Substitutions in a minibinder against a DUF6894 domain-containing protein

The target, a DUF6894 domain-containing protein from Alphaproteobacteria, or possibly one domain of it: MAQYFLHVHNGTGFTRDEEGQDFADLTAARIGAIDGIRSILSEEVRSGALDLAGQVEVTDAAGHIALTLPFEEAVEIHRRSTTIEESL

The starting design, a minibinder of 94 residues: NNNGKEIEELVQDLKRAAKSPDKKEKARQVLEYAIEQYYKQPLLGQSLGQRIVNLAKVGSPEIRQALKEAGLELAGEFPDGLYSIYKKLKEVLQ

In silico complex, binder last:
């Protein structure tokens, strides 16, 4: 078990995680960060917005950066820009 | 219960109520929503908390006071260890 702090940079600005969370390891913290990003984006979508410019900065208790995870790495964006070529 | 409203709708409700007797109740609804989301996913709850802090920084005196009063009531209802959002809010509203 290790403690990680998952700080968010997005349109709201910088959100410092002052509480932290316990994870089995850094891989588990990355999964937690992905889940957090998806939850933030899902809330934005409810208001009609989607801003992928953000990131999560994962630090240990000493403040050392262990991982930086851009929002766009937590989701896949599928755009079917086939206009009406399929004779819809 | 917010009846499925999302954070932007609740913030707009508070802004519309800023000059009415309902402002503290609307501020409470905004804060309760962020707390509810925190228990589901801490990153979302913390992000919503930061949005509320930003609202308090640029909001009218009525909005700031409503958030302060509602926050104090909610802090009395929730133990310190469960209200990281209120810790941030307390720091801004002092």
């Amino acid at each position: 078990m290790a403690q990680y702090f998952l700080h968010v940079h997005n349109g709201t600005g910088f959100t410092r995680d002052e509480e932290g969370q316990d994870f089995a390891d850094l891989t588990a913290a990355r999964i937690g960060a992905i889940d957090g990003i998806r939850s933030i984006l899902s809330e934005e979508v409810r208001s009609g917005a989607l801003d992928l410019a953000g990131q999560v900065e994962v630090t240990d208790a000493a403040g050392h950066i262990a991982l930086t995870l851009p929002f766009e790495e937590a989701v896949e964006i599928h755009r079917r820009s086939t206009t009406i070529e399929e004779s819809l | 219960n917010n009846n499925g409203k999302e954070i932007e709708e609740l913030v707009q409700d508070l802004k519309r109520a800023a000059k009415s007797p309902d402002k503290k109740e609307k501020a409470r609804q905004v804060l309760e929503y962020a707390i509810e989301q925190y228990y589901k996913q801490p990153l979302l709850g913390q992000s919503l908390g930061q949005r509320i802090v930003n609202l308090a920084k640029v909001g009218s005196p009525e909005i700031r006071q409503a958030l302060k009063e509602a926050g104090l009531e909610l802090a009395g209802e929730f133990p310190d260890g469960l209200y990281s959002i209120y810790k941030k809010l307390k720091e801004v509203l002092q």

The site is built around a target helix that carries G36, S39, I40, E43, E44, R46 and S47. Beside it, the strand residues L6 and V8 form a nonpolar patch with I40, while nearby loops supply N10, T12, T15 and the acidic stretch D17, E18 and E19. The binder meets this surface with helix 3, flanked by its N-terminal segment and parts of helices 2 and 5. All structures and binding effects here come from a computer model, and none has been measured. Each variant is made from the running best and compared with it, beginning with the starting design.

L44A shortens a leucine in binder helix 3 that lies against target S39, I40 and E43. The variant is predicted to bind far more weakly, and the model cannot place it on the target with confidence. Alanine probably leaves a gap where the leucine covers the face of the target helix.

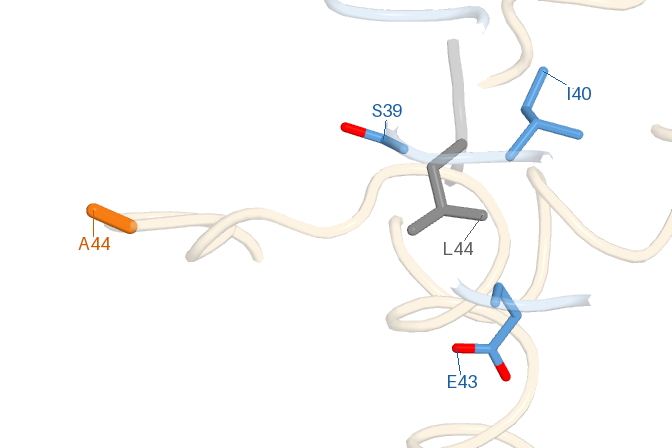
Binder L44A on the earlier pose, with the old side chain in gray, the new one in orange and target S39, I40 and E43 in blue. Each close-up shows one of several predicted models, with close polar atoms joined by dashes; a bond that most other predictions lack is treated as absent in the text.

K87Q removes the charge from a helix 5 lysine that forms a salt bridge with target E18. Predicted binding is about the same, and the substitution is not kept. The glutamine has no lasting contact with the target, which suggests that the salt bridge adds little, as is common for ion pairs open to water.

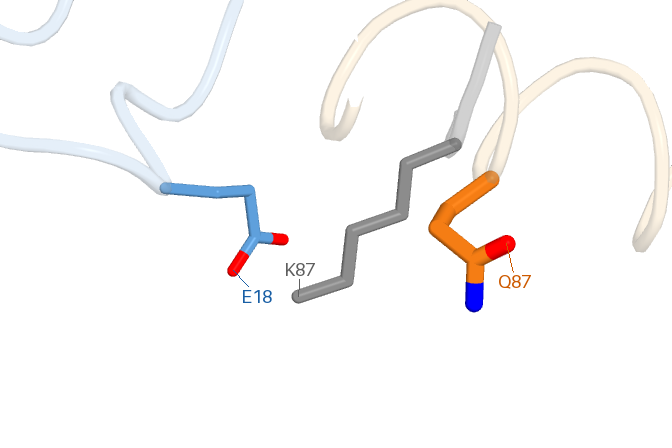
Binder K87Q, shown with target E18.

L48N puts a polar amide in place of a helix 3 leucine that only grazes target E43. The calculation strongly disfavors it and yields no reliable complex. So light a contact does not explain the loss, and the leucine may instead support the binder's own fold, a role for which asparagine is poorly suited.

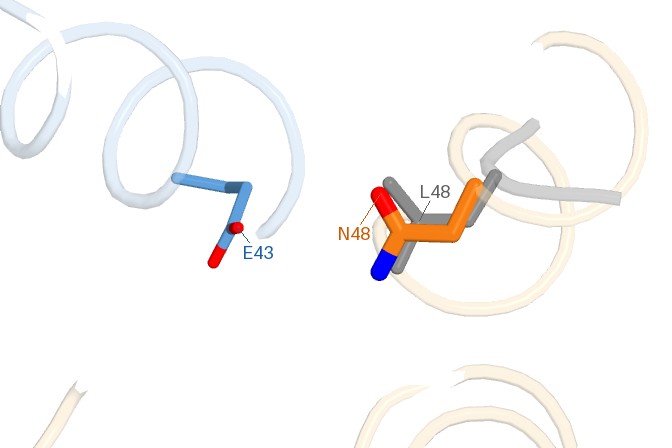
Binder L48N overlaid on the earlier pose, with target E43.

Y38F and N54L come together. In the running best, Y38 in helix 2 hydrogen-bonds to target E19, and N54 in helix 3 to the backbone of target T12. By the model, this variant is much less likely to bind, and its position on the target is uncertain. Neither new side chain can form a hydrogen bond, but the effect cannot be assigned to either substitution alone.

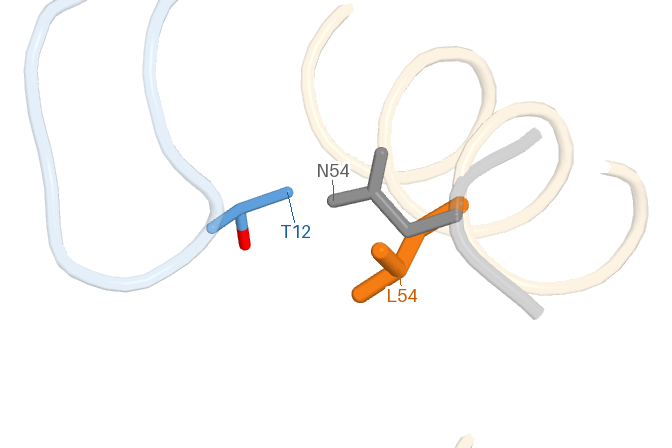
Binder N54L on the earlier pose, with target T12.

Another variant pairs Y38H with L43F, changing both the tyrosine bonded to target E19 and a helix 3 leucine seated on target L6, V8 and G36. The pair is expected to hurt binding badly, and no dependable pose emerges. Phenylalanine may be too bulky for the leucine's place, histidine may be a poor stand-in for tyrosine, or both.

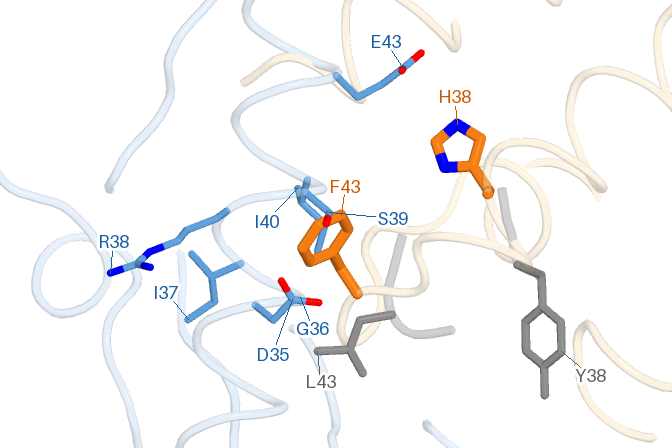
Binder L43F and Y38H on the earlier pose, with target D35 through I40 and E43.

L43N alters only the leucine that rests on target L6, V8 and G36. Binding is predicted to weaken sharply, with no convincing placement of the binder. Asparagine is not much smaller than leucine, so polarity is the likelier problem: its amide would have to shed water against a patch that offers few hydrogen-bond partners.

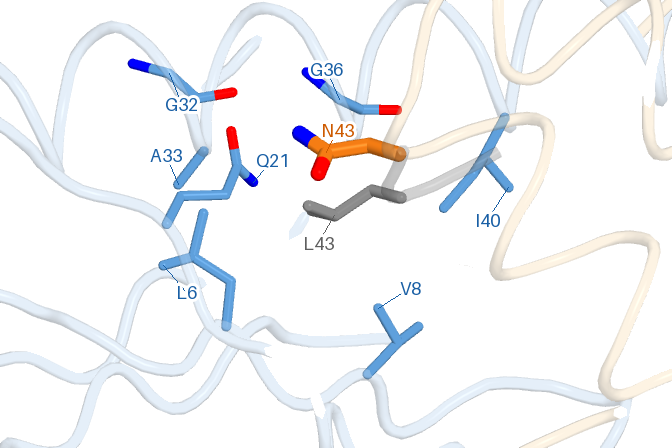
Binder L43N on the earlier pose, among target residues including L6, V8, G36 and I40.

Y38A strips the ring and hydroxyl from the helix 2 tyrosine that reaches target E19. This variant is heavily disfavored by the calculation, which settles on no trustworthy pose. The missing hydrogen bond may contribute, but so may the loss of a large ring that could brace the binder's helices.

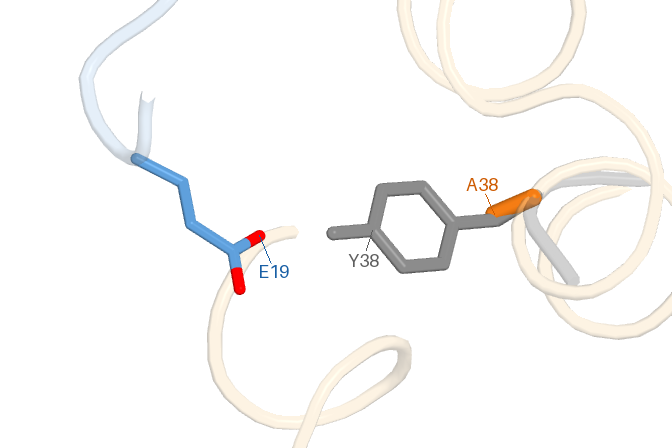
Binder Y38A superimposed on the earlier pose, with target E19.

Q46K places a positive charge in helix 3, where the glutamine touches and hydrogen-bonds to target D17. The variant is predicted to bind more tightly and becomes the running best. K46 forms salt bridges with target D17 and E19 and lies against E19, while binder L43 now also reaches target I40. The likely reason is that a long, cationic side chain complements this cluster of carboxylates better than a neutral amide does.

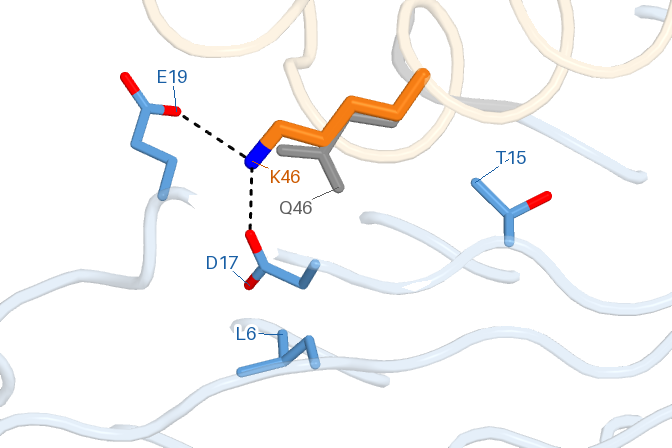
Binder Q46K, with target L6, T15, D17 and E19.

Y38N, made with K46 in place, exchanges the tyrosine bonded to target E19 for a short amide. The model makes binding much less likely. The binder adopts a different pose, in which N38 merely brushes target T15 and R16. Taken with the alanine result, this suggests that the position needs tyrosine's size or reach, and that a polar group alone is not enough.

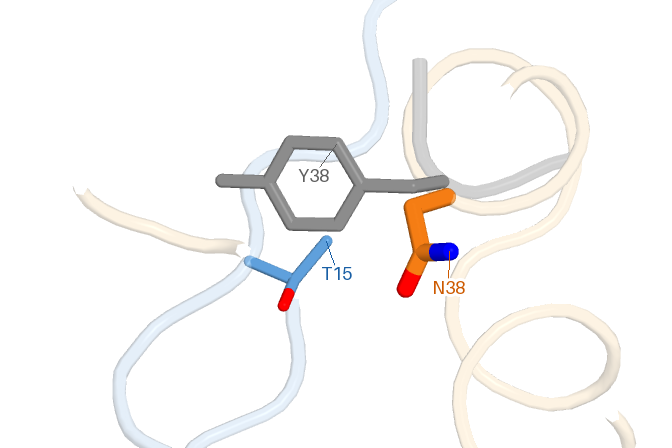
Binder Y38N with target T15, the earlier binder overlaid on the new pose.

N54G removes the helix 3 side chain that hydrogen-bonds to the backbone of target T12. It is predicted to weaken binding greatly. G54 makes no persistent contact, and binder Q50 and K46 lose their packing on target T12 and E19, respectively, although binder E6 gains a hydrogen bond to target S47. Beyond the lost bond to T12, the flexibility of glycine may loosen the helix.

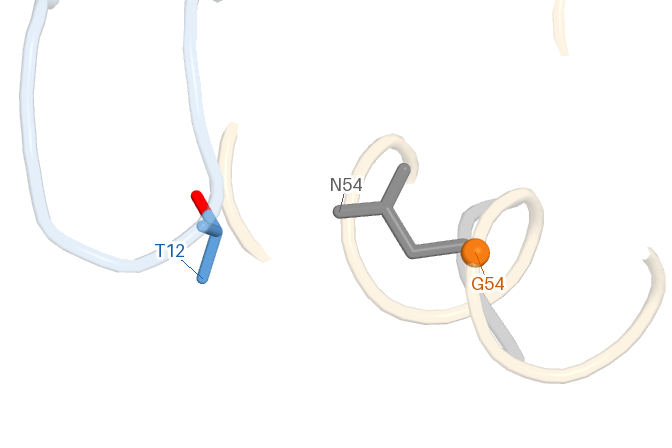
Binder N54G, shown with target T12.

E6W and I7N change the binder's N-terminal segment. E6, in a loop, rests on target R46 and S47 near the like charge of target E43, while I7 in helix 1 packs against E43 and bonds to it through its own backbone. Much weaker binding is predicted. The pose shifts, neither new residue holds a contact, and the links from binder G4, Y38 and L43 to target R46, E19 and I40, respectively, disappear. Either the bulk of tryptophan or the loss of isoleucine's nonpolar surface could be responsible.

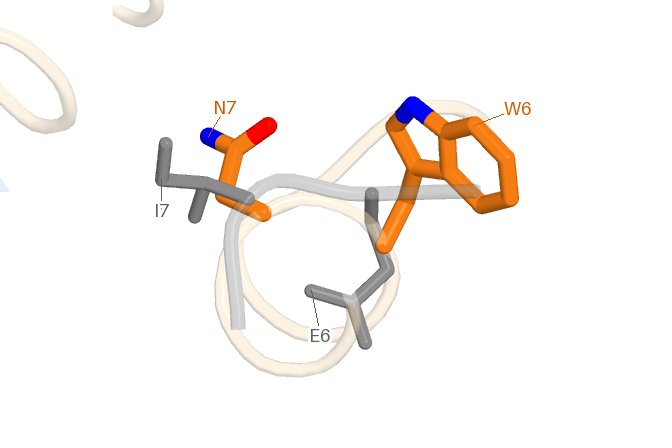
Binder E6W and I7N, with the earlier binder overlaid on the new pose.

E6D and E8N shorten the same loop glutamate, beside target E43, R46 and S47, and neutralize a helix 1 glutamate that touches target S47. Together they are expected to hurt binding. Both new residues hydrogen-bond to target S47, D6 stays against target R46, and binder R51 meets target T12, but binder I7 no longer packs against target E43. That lost packing may outweigh the gains, though the two substitutions cannot be separated here.

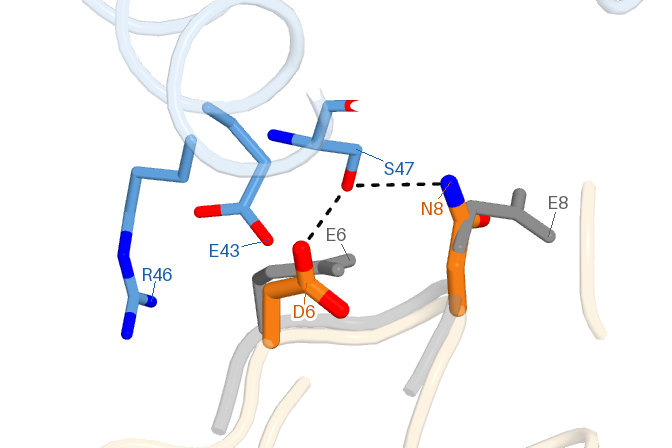
Binder E6D and E8N, with target E43, R46 and S47.

E6S puts a small, neutral residue in place of the glutamate that lies on target R46 and S47, close to E43. The calculation favors it, and it joins Q46K in the running best. S6 still touches target R46, and the backbone of binder K5 gains a hydrogen bond to that arginine. Serine probably relieves repulsion from target E43 while fitting the available space, whereas aspartate keeps the charge and tryptophan adds bulk.

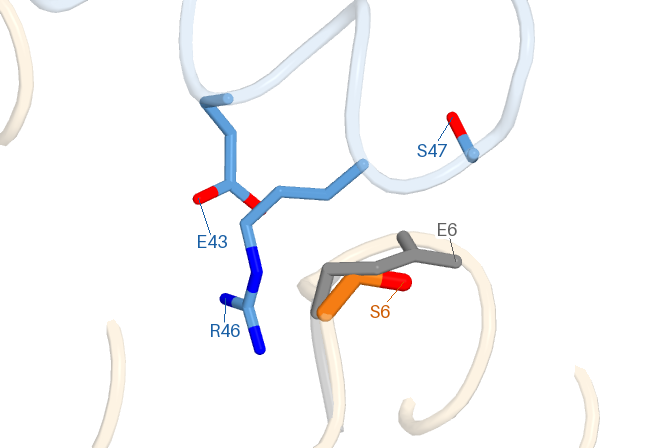
Binder E6S, with target E43, R46 and S47.

N54H brings an imidazole ring to the position that bonds to the backbone of target T12. By the model, the variant is far less likely to bind, and no pose is well supported. Histidine can donate a hydrogen bond, but with a different size and geometry. Since glycine also fares poorly, asparagine's particular shape seems to suit this part of helix 3.

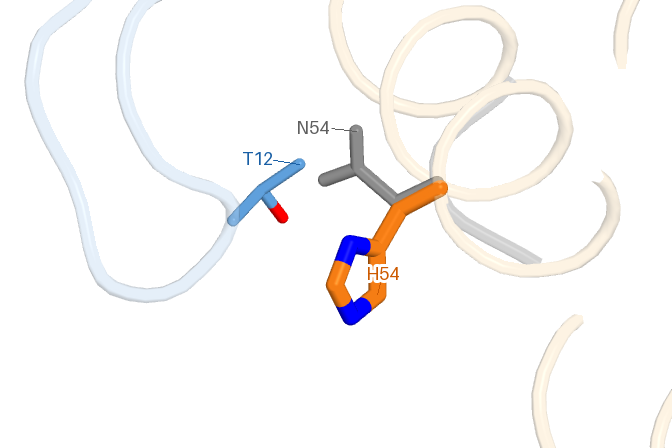
Binder N54H on the earlier pose, with target T12.

L48K introduces a charge at the helix 3 leucine that lightly touches target E43. This is expected to hurt a great deal, and the binder cannot be docked reliably. Any attraction to the glutamate appears not to compensate. As with asparagine, the result points to a need for a nonpolar side chain, perhaps for packing within the binder.

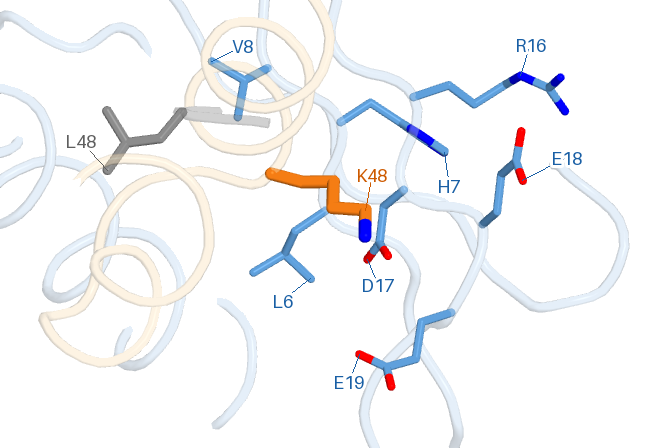
Binder L48K on the earlier pose, with target L6 through V8 and R16 through E19.

S47Y enlarges a serine in binder helix 3 that sits against target I40. Predicted binding is essentially unchanged, so the running best stays as it is. Y47 hydrogen-bonds to target N10, T12 and E44 and packs against N10 and I40. Binder P42 also meets target Q21, and binder R51 pairs with target E44. These gains may be offset by losses, since binder Q50 and N54 let go of target T12 and binder K5 loses its bond to target R46.

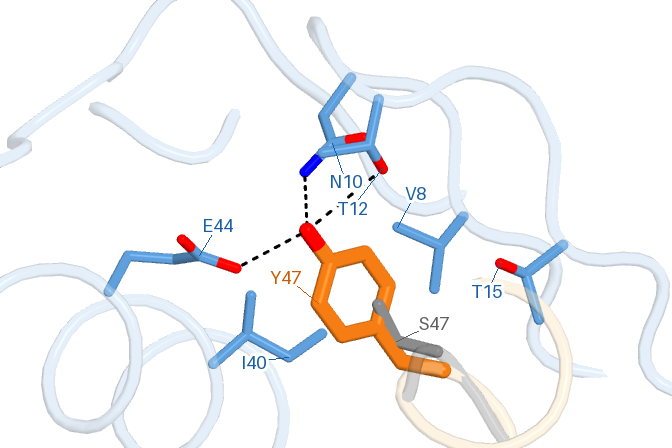
Binder S47Y, with target V8, N10, T12, T15, I40 and E44.

S47Y is next combined with Y83K, changing both the serine on target I40 and a helix 5 tyrosine that has no regular contact with the target. The pair is predicted to strengthen binding, and both substitutions are carried forward. Y47 again engages target N10, T12, I40 and E44, and binder P42 touches target Q21. The backbones of binder K83 and S84 now bond to target E19, and S84 rests on target E18. In exchange, binder Y38 loses its bond to E19, K46 its packing on E19, and Q50 its contact with target T12. Because S47Y alone is neutral, Y83K appears to make the difference, at least alongside Y47, perhaps by drawing helix 5 toward the acidic loop.

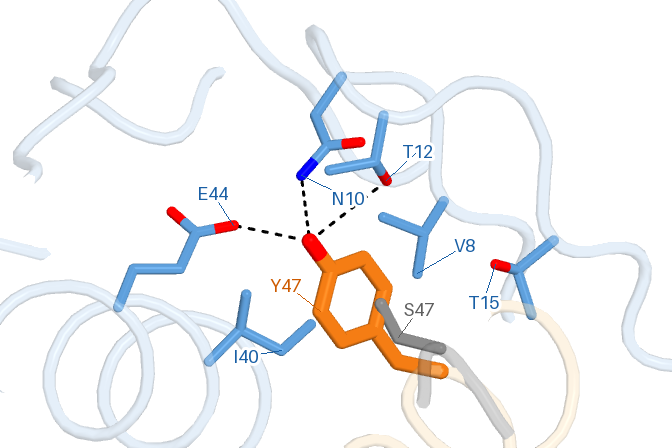
Binder S47Y in the paired variant, with target V8, N10, T12, T15, I40 and E44.

G81K adds a lysine at a binder loop glycine that just skims target E19. The variant is predicted to bind more weakly and is set aside. K81 finds no stable partner, binder S84 loses its packing on target E18 and its backbone bond to E19, and binder L48 comes away from target E43, although binder Y38 and K46 regain contacts with E19. Glycine may allow a loop shape that positions helix 5, which extra positive charge does not replace.

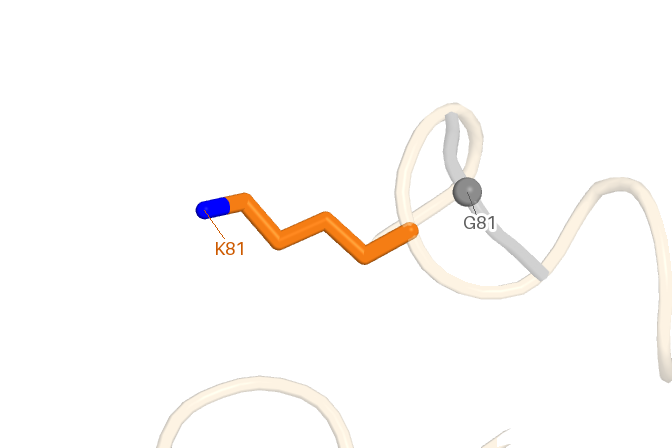
Binder G81K, with the earlier binder overlaid on the new pose.

Y47D substitutes a short acid for the helix 3 tyrosine that bonds to target N10, T12 and E44 and lies on N10 and I40. The calculation shows no clear preference, and Y47 is retained. D47 keeps the bonds to N10 and T12 and the contact with I40. Binder Q50 and N54 pick up contacts with target T12, while binder L43 and L48 lose theirs with target I40 and E43, respectively. These exchanges seem roughly to cancel.

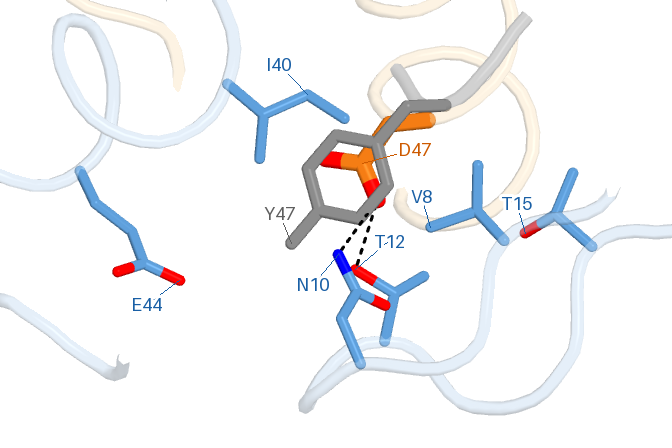
Binder Y47D, with target V8, N10, T12, T15, I40 and E44.

The best design overall carries E6S, Q46K, S47Y and Y83K. It is predicted to bind far more tightly than the starting design, and its interface is modelled with confidence.

Its sequence: NNNGKSIEELVQDLKRAAKSPDKKEKARQVLEYAIEQYYKQPLLGKYLGQRIVNLAKVGSPEIRQALKEAGLELAGEFPDGLKSIYKKLKEVLQ

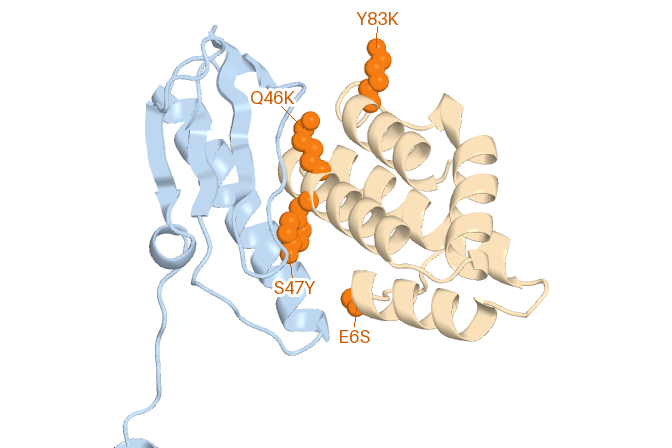
The whole final complex, with the target in pale blue, the binder in pale orange and the side chains changed by E6S, Q46K, S47Y and Y83K as orange spheres.

For this target, the predictions favor a nonpolar center on binder helix 3, with L43 on target L6, V8, G36 and I40, and L44 on target S39, I40 and E43. They also favor keeping leucine at binder position 48, tyrosine at 38, asparagine at 54 and glycine at 81. Target contacts explain these four only in part, since the best design lacks the original hydrogen bonds of Y38 and N54.

Around that center, the calculation prefers charges that suit an acidic surface: lysine at binder position 46 to pair with target D17 and E19, lysine at 83 near E19 (tested only with Y47), and a small neutral residue at 6 near target E43. Binder I7 and Y33 contact E43, and the N-terminal backbone bonds to target R46. Binder position 47 is tolerant, with serine, tyrosine and aspartate faring alike in direct comparisons, and the salt bridge from binder K87 appears dispensable. What the predictions discourage is making binder L43 or L48 polar, shrinking L44 or Y38, and replacing N54 or G81.